The surface that the binder covered on its target, a carboxymuconolactone decarboxylase-like domain-containing protein from Pseudomonadota, ran from an N-terminal loop and a short, largely hydrophobic helix to a more polar helical stretch farther along the chain. The binder, a helical minibinder of 84 residues, initially met this surface with its first two helices. All structures and binding outcomes described here were computed, and none was measured.

Target sequence: MIRKLPGFNRLLSATLIGASVTSVAAPVDMTDRRARGEAALTQITGGPGQAVVDSLKDTAPELADWILSFAYGDVFARPGLDHCTRELATVAALTALGNAQPQLKVHIGGALNVGCTPEAVVDVILQMTVYAGFPSALNGITAAREVFAARGISVKS

Starting binder sequence: SNEERNRLLREYAEEYFAEYKSTKKVIFKKLAKALKSGSSRDMRKYVAAYRELEAMLEEGIRYYAEQLGETEDEIRRKYAKYLN

Folding the sequences together gives this model.
Amino acid sequence: MIRKLPGFNRLLSATLIGASVTSVAAPVDMTDRRARGEAALTQITGGPGQAVVDSLKDTAPELADWILSFAYGDVFARPGLDHCTRELATVAALTALGNAQPQLKVHIGGALNVGCTPEAVVDVILQMTVYAGFPSALNGITAAREVFAARGISVKS
Amino acid sequence: SNEERNRLLREYAEEYFAEYKSTKKVIFKKLAKALKSGSSRDMRKYVAAYRELEAMLEEGIRYYAEQLGETEDEIRRKYAKYLN
């Protein structure tokens, strides 16, 4: 006997009702730094970023709060850069540091999530040879290849 | 027949993963609106919706892998166009 799994409609039904009650006339509601951070982290990094934050709750919950409230809520949610530009800047910084491979992979995935092309990600990493040297850039390319492979992405010249 | 069973399962899987993709787009559009409006309530609501969406995706991958006698990796590759 074949079963058809229930669809995703229940995830959207409450939002239609909520939209008619949400007032735009009173954005005096304090923007919750934590809620803004969770929304921005989700929008940019998706599941991998949520997994990092979730993994900290038993060992370093303060670090999770700082990531959400400060890094994403205060900094990444700023309107001055679009998300792709902000993610490419992050990929550049983490490549150049050379010691943050798991976080680099999260942000390579984040760049793809927010519309950066795989080619742009590679170009940013290659640029780090100028400032951080070949070992850091080679490690960055390895991280990008792993993320691309997991997504079935092929980058060809 | 076994052929008809598998044909229907693949048809159901296609609909399921297509609906996942479309629902994901709507959730992200609502997250973007919540960020612009500054509504903490809506931000939390749509973050929670996204978490549930991903749990349902993983459930669907497990279910169709089991029903079709395939691995979860094979299912992810077959329906990759909906999962990016």

Each variant was made from, and compared with, the best design so far, called the parent.

The first variant combined A32V, R51W and G60S. Binder R51 had formed a salt bridge with target D54 and rested against Q50, while A32 and G60 had grazed target Q43 and L5, respectively. For this variant, binding was expected to be weaker than the parent's, and the starting design was kept. The binder took a different pose, with V32 against target A51, D54 and S55, W51 against target P48, N113 and R151, and S60 without a lasting partner. Loss of the salt bridge may have contributed to the shift.

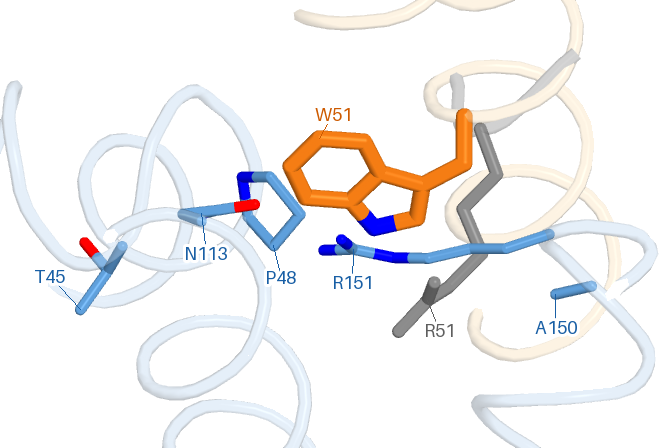
R51W near target T45, P48, N113, A150 and R151, with the old binder overlaid on the new pose (old side chain gray, new one orange, target residues blue). Only one of the repeated predictions is pictured each time, with dashes for its possible hydrogen bonds; the text goes by what most predictions agree on, which may be fewer bonds.

A80I altered a residue in the binder's third helix that had made no stable contact with the target. The change was predicted to help binding, and the variant became the parent. I80 lay against target R151, and binder N84 gained a hydrogen bond to that residue's backbone. The larger side chain probably reached the aliphatic part of the arginine and steadied the binder's C-terminal end.

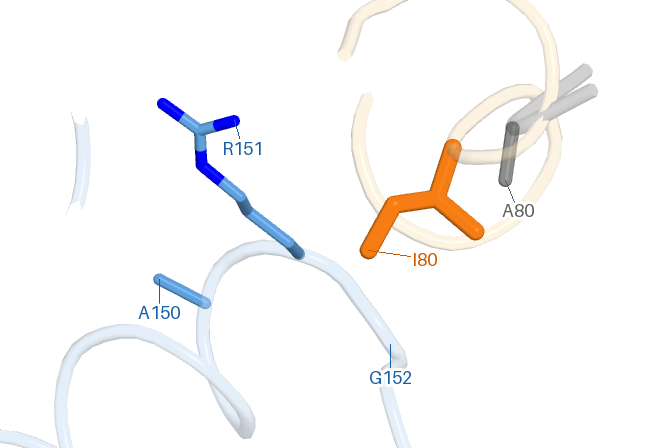
A80I with target A150, R151 and G152.

L8I, L53K and E54K came together. Binder L8 had touched target I2, L53 had met target F8 and L11, and E54 had no regular partner. Predicted binding after these substitutions was stronger, and all three were carried forward. I8 and K53 kept the old contacts, K53 added a hydrogen bond to the backbone of target F8, and K54 brushed target G47. Binder F28 gained contact with target Q43, although E52 lost its salt bridge to target R10 and M56 left target L11. Lysine may have suited position 53 by offering both a hydrocarbon stem and a donor tip, but its effect was not isolated.

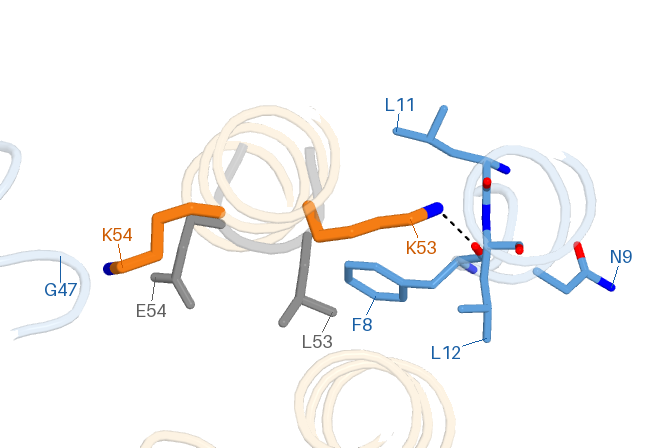
L53K and E54K with target F8, N9, L11, L12 and G47.

Y50D replaced a second-helix tyrosine that had lain across target T42, G46 and Q50 and hydrogen-bonded to the backbone of G47. In this variant, modelled recognition of the target was far poorer, and the parent stayed. No reliable pose emerged. A short, charged aspartate presumably could neither cover the surface beneath the ring nor reach the same backbone.

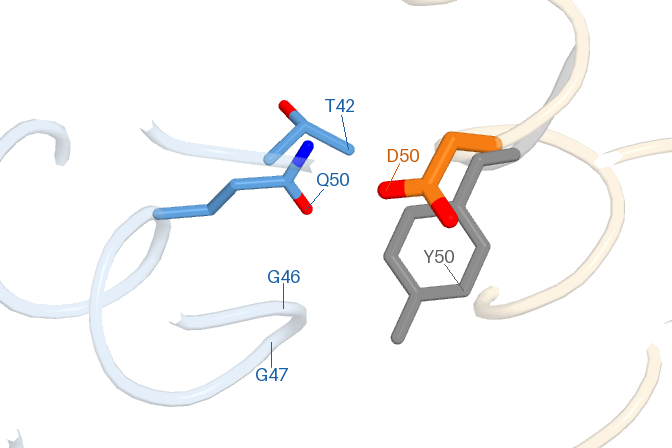
Y50D overlaid on the parent's pose, with target T42, G46, G47 and Q50.

The next variant carried I8M, K30Y and R51L. Binder I8 had touched target I2, K30 had no lasting contact, and R51 had engaged target Q50 and D54. Taken together, the substitutions appeared to disfavor predicted binding strongly and were dropped. The binder could not be placed with confidence, so removal of the salt bridge was only one possible cause.

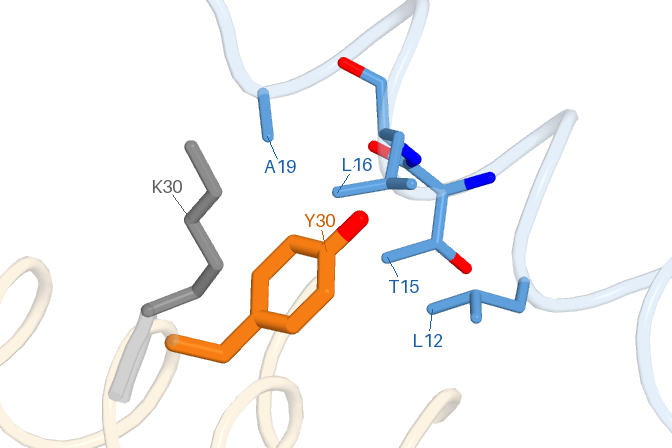
K30Y overlaid on the parent's pose, with target L12, T15, L16 and A19.

Y20E changed a first-helix residue that had rested on target F8. The computed result read as a probable large loss in affinity, and tyrosine was retained. E20 still touched F8, and binder M56 regained target L11, but binder F28 and L31 both lost target Q43. A carboxylate was likely a poor neighbor for the phenyl ring, even though the contact persisted.

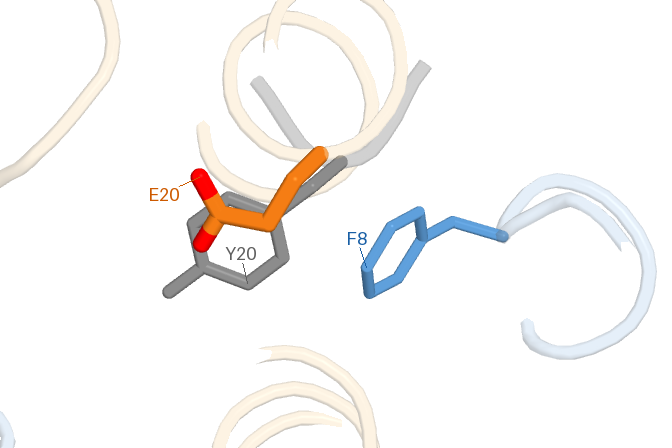
Y20E with target F8.

A32L, Y63I and I80Q involved all three helices. Binder A32 had grazed target Q43, Y63 had touched target R3 and L5 and bonded to the R3 backbone, and I80 had met target R151. Binding was expected to be much weaker than the parent's, and the variant was set aside. L32 now pressed on Q43, but I63 kept only L5, and Q80 merely skimmed target A149 through G152. Binder L35 gained target A40, while K53 lost target L11. Weakened attachments at positions 63 and 80 plausibly outweighed the gains.

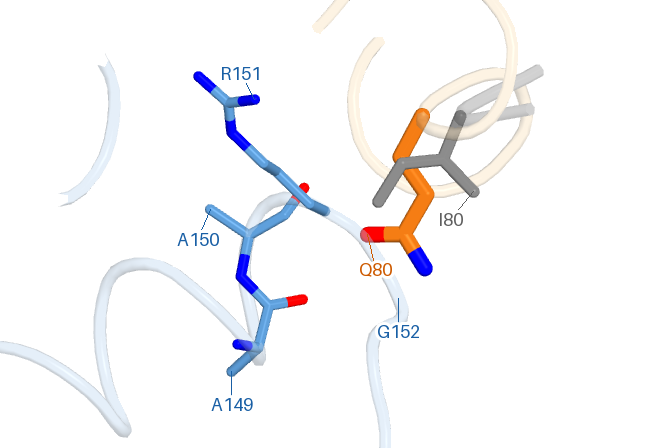
I80Q with target A149, A150, R151 and G152.

V26N, L35P and K45H followed. Binder V26 had contacted target L12, L35 had covered target A39 and Q43, and K45 had just reached target T15. The combined change was predicted to hurt binding badly and was not kept. There was no dependable pose to inspect. Proline, which lacks the amide hydrogen that a helix uses, may have distorted the first helix, though the other substitutions could also have contributed.

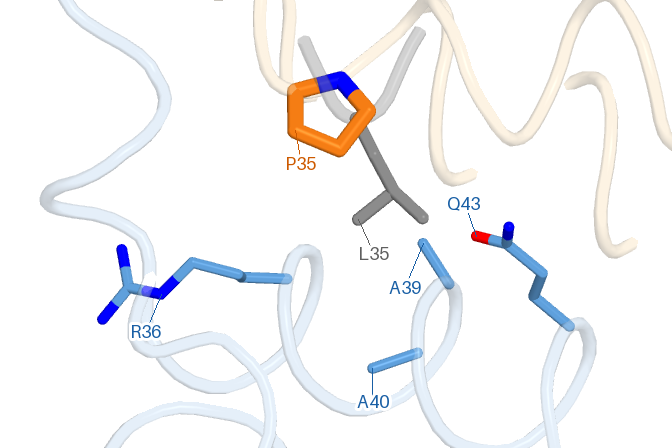
L35P with target R36, A39, A40 and Q43.

Another variant joined F28M, L31N and R41K. Binder F28 had touched target T42 and Q43, L31 had touched both of these and A39, and R41 had no consistent partner. Computed binding after the substitutions was stronger, and this variant became the parent. M28 preserved the phenylalanine's contacts, and K41 remained unengaged. N31 sat against target A39 and hydrogen-bonded to its backbone and to Q43. The backbone of binder A32 also bonded to Q43, while L35 gained target A40 and K53 lost target L11. The polar network around Q43 was a likely source of the gain, although no substitution was tested alone.

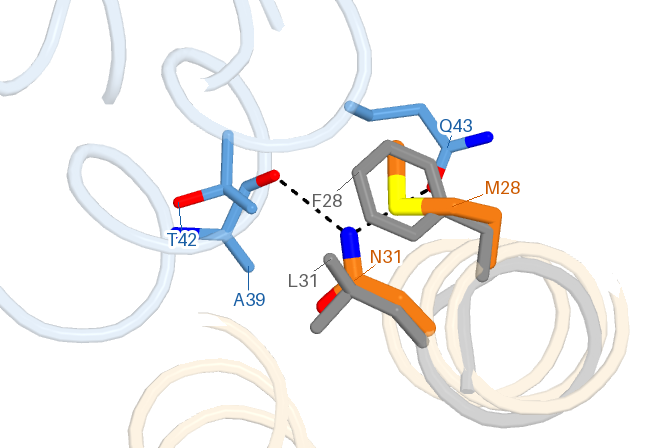
L31N and F28M with target A39, T42 and Q43.

M28E replaced the methionine lying against target T42 and Q43. Predicted recognition of the target was poorer, so methionine stayed. E28 bonded to Q43 through its own backbone but gave up the packing, while binder I80 picked up target A150. Since phenylalanine and methionine had both covered this spot, it seemed to prefer a sizable nonpolar side chain.

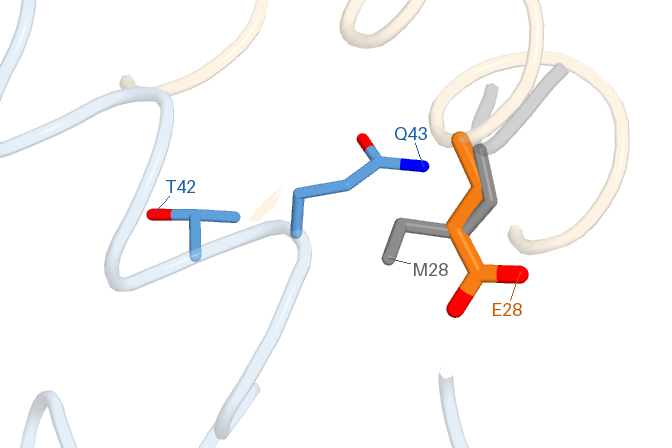
M28E with target T42 and Q43.

Y12W, E59K and E70L were tried next. Binder Y12 had contacted target I2 and K4, E59 had brushed target L5, and the loop residue E70 had no stable contact. Taken as a set, they appeared roughly neutral for predicted binding, and the parent was retained. W12 added target R3, whereas K59 and L70 held no partner. Binder V26 and I27 gained target L11, and K45 gained target L12, but E19 and T23 lost hydrogen bonds to target N9, and Y46 left target L16. These gains and losses may have cancelled.

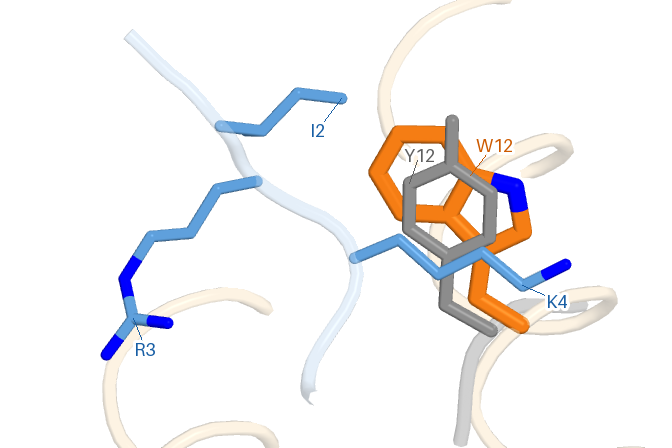
Y12W with target I2, R3 and K4.

A32N altered the binder residue whose backbone had bonded to target Q43. The prediction suggested probably no real difference in affinity, and alanine stayed. N32 kept that bond, leaned on Q43 and added a hydrogen bond to target H83, while binder Y46 lost target L16. The new bond may have done little more than replace one to water.

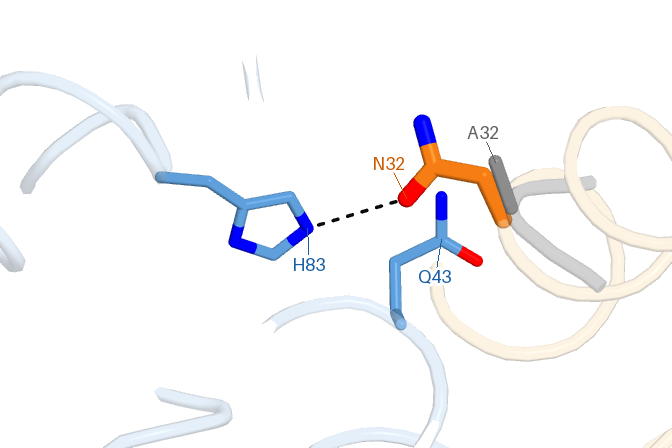
A32N with target Q43 and H83.

N31E, A32K and E59L were introduced together. Binder N31 had bonded to target A39 and Q43, the A32 backbone had bonded to Q43, and E59 had grazed target L5. For this variant, binding was expected to be far weaker than the parent's, and it was discarded. No trustworthy pose was found. Glutamate's side chain could not donate hydrogen bonds as asparagine's did, which may have mattered, but the three effects were inseparable.

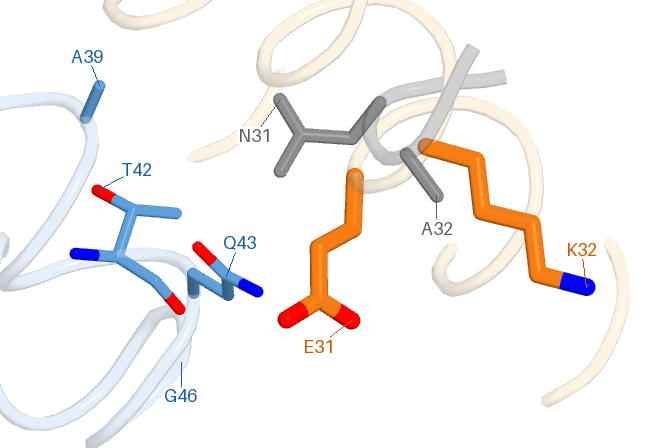
N31E and A32K with target A39, T42, Q43 and G46.

R51L was then made alone, at the arginine that had touched target Q50 and paired with D54. The change was predicted to hurt binding severely, and arginine was kept. L51 still met Q50 but formed no salt bridge, and binder Y46, Y50 and K53 lost target L16, Q50 and L12, respectively. The charge pair thus seemed important, in keeping with both earlier variants that had removed it.

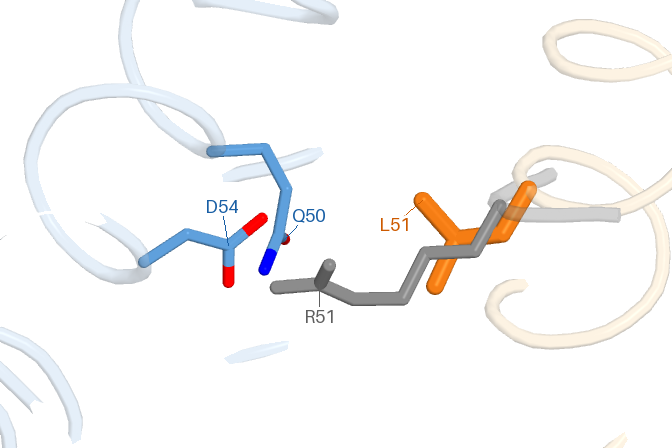
R51L with target Q50 and D54.

I8L, N31Y and E52Y formed another combination. Binder I8 had touched target I2, N31 had bonded to target A39 and Q43, and E52 had lightly met target L11. Modelled binding after these substitutions was much weaker, and the parent stood. The pose was too uncertain to yield contacts. Leucine had already been accommodated at position 8, so the tyrosines were likelier causes, perhaps through crowding at position 31.

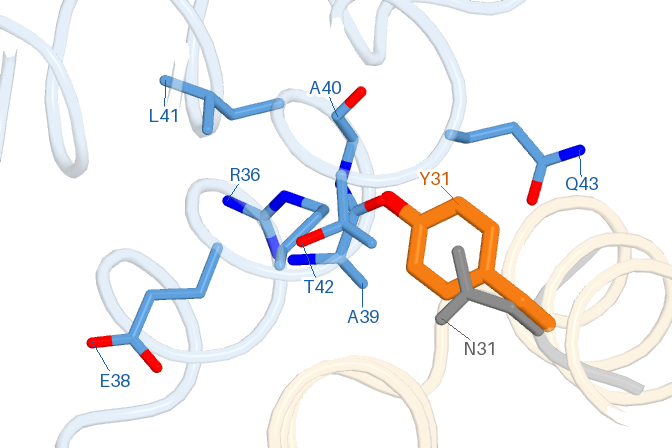
N31Y overlaid on the parent's pose, with target R36 and E38 through Q43.

I8Y changed only the binder isoleucine resting on target I2. In this variant, predicted recognition of the target was essentially intact, and the parent was retained. Y8 also touched I2, while binder E19 and T23 lost hydrogen bonds to target N9 and K53 lost target L12. The contacts did not explain why those losses cost so little.

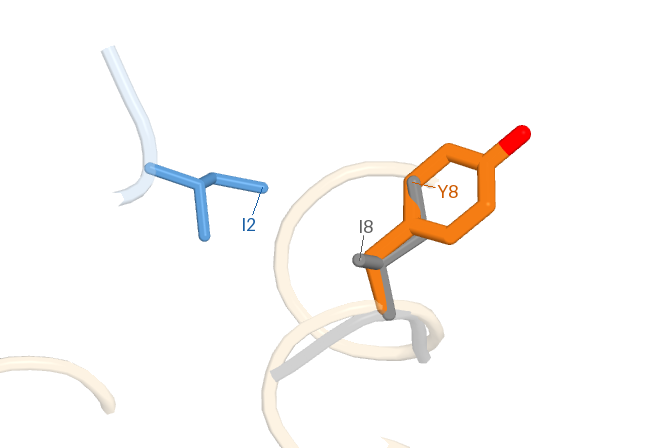
I8Y with target I2.

The best design overall carried L8I, F28M, L31N, R41K, L53K, E54K and A80I. It had a confidently modelled interface and was predicted to bind far better than the starting design.

Final binder sequence: SNEERNRILREYAEEYFAEYKSTKKVIMKKNAKALKSGSSKDMRKYVAAYREKKAMLEEGIRYYAEQLGETEDEIRRKYIKYLN

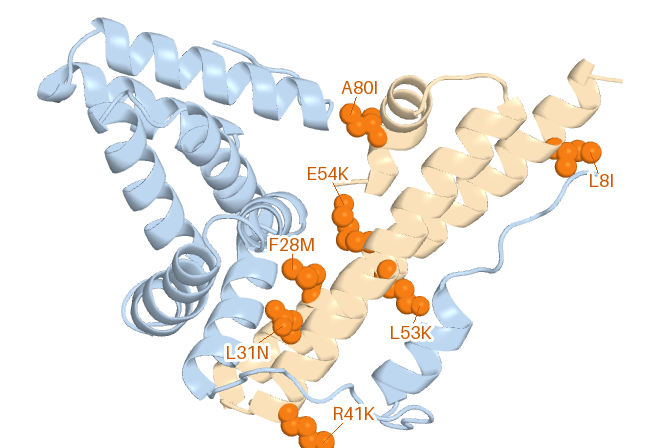
The whole final complex, with the target pale blue, the binder pale orange and side chains that differ from the start as orange spheres.

The predictions most clearly favored a binder with tyrosine at position 20 against target F8, tyrosine at 50 across target T42, G46 and Q50, and arginine at 51 paired with target D54. They also favored nonpolar side chains at 28, beside target T42 and Q43, and at 80, where isoleucine met target R151. Asparagine at 31 and lysine at 53, both bonding to the target's backbone, were supported only as members of combinations. Binder positions 8, 12 and 32 allowed some variation, accepting tyrosine, tryptophan and asparagine, respectively. The predictions argued against acidic residues at 20, 28 or 50 and against removing the charge at 51. Less directly, they disfavored proline at 35, glutamate or tyrosine at 31, and giving up the binder's Y63 and I80 together.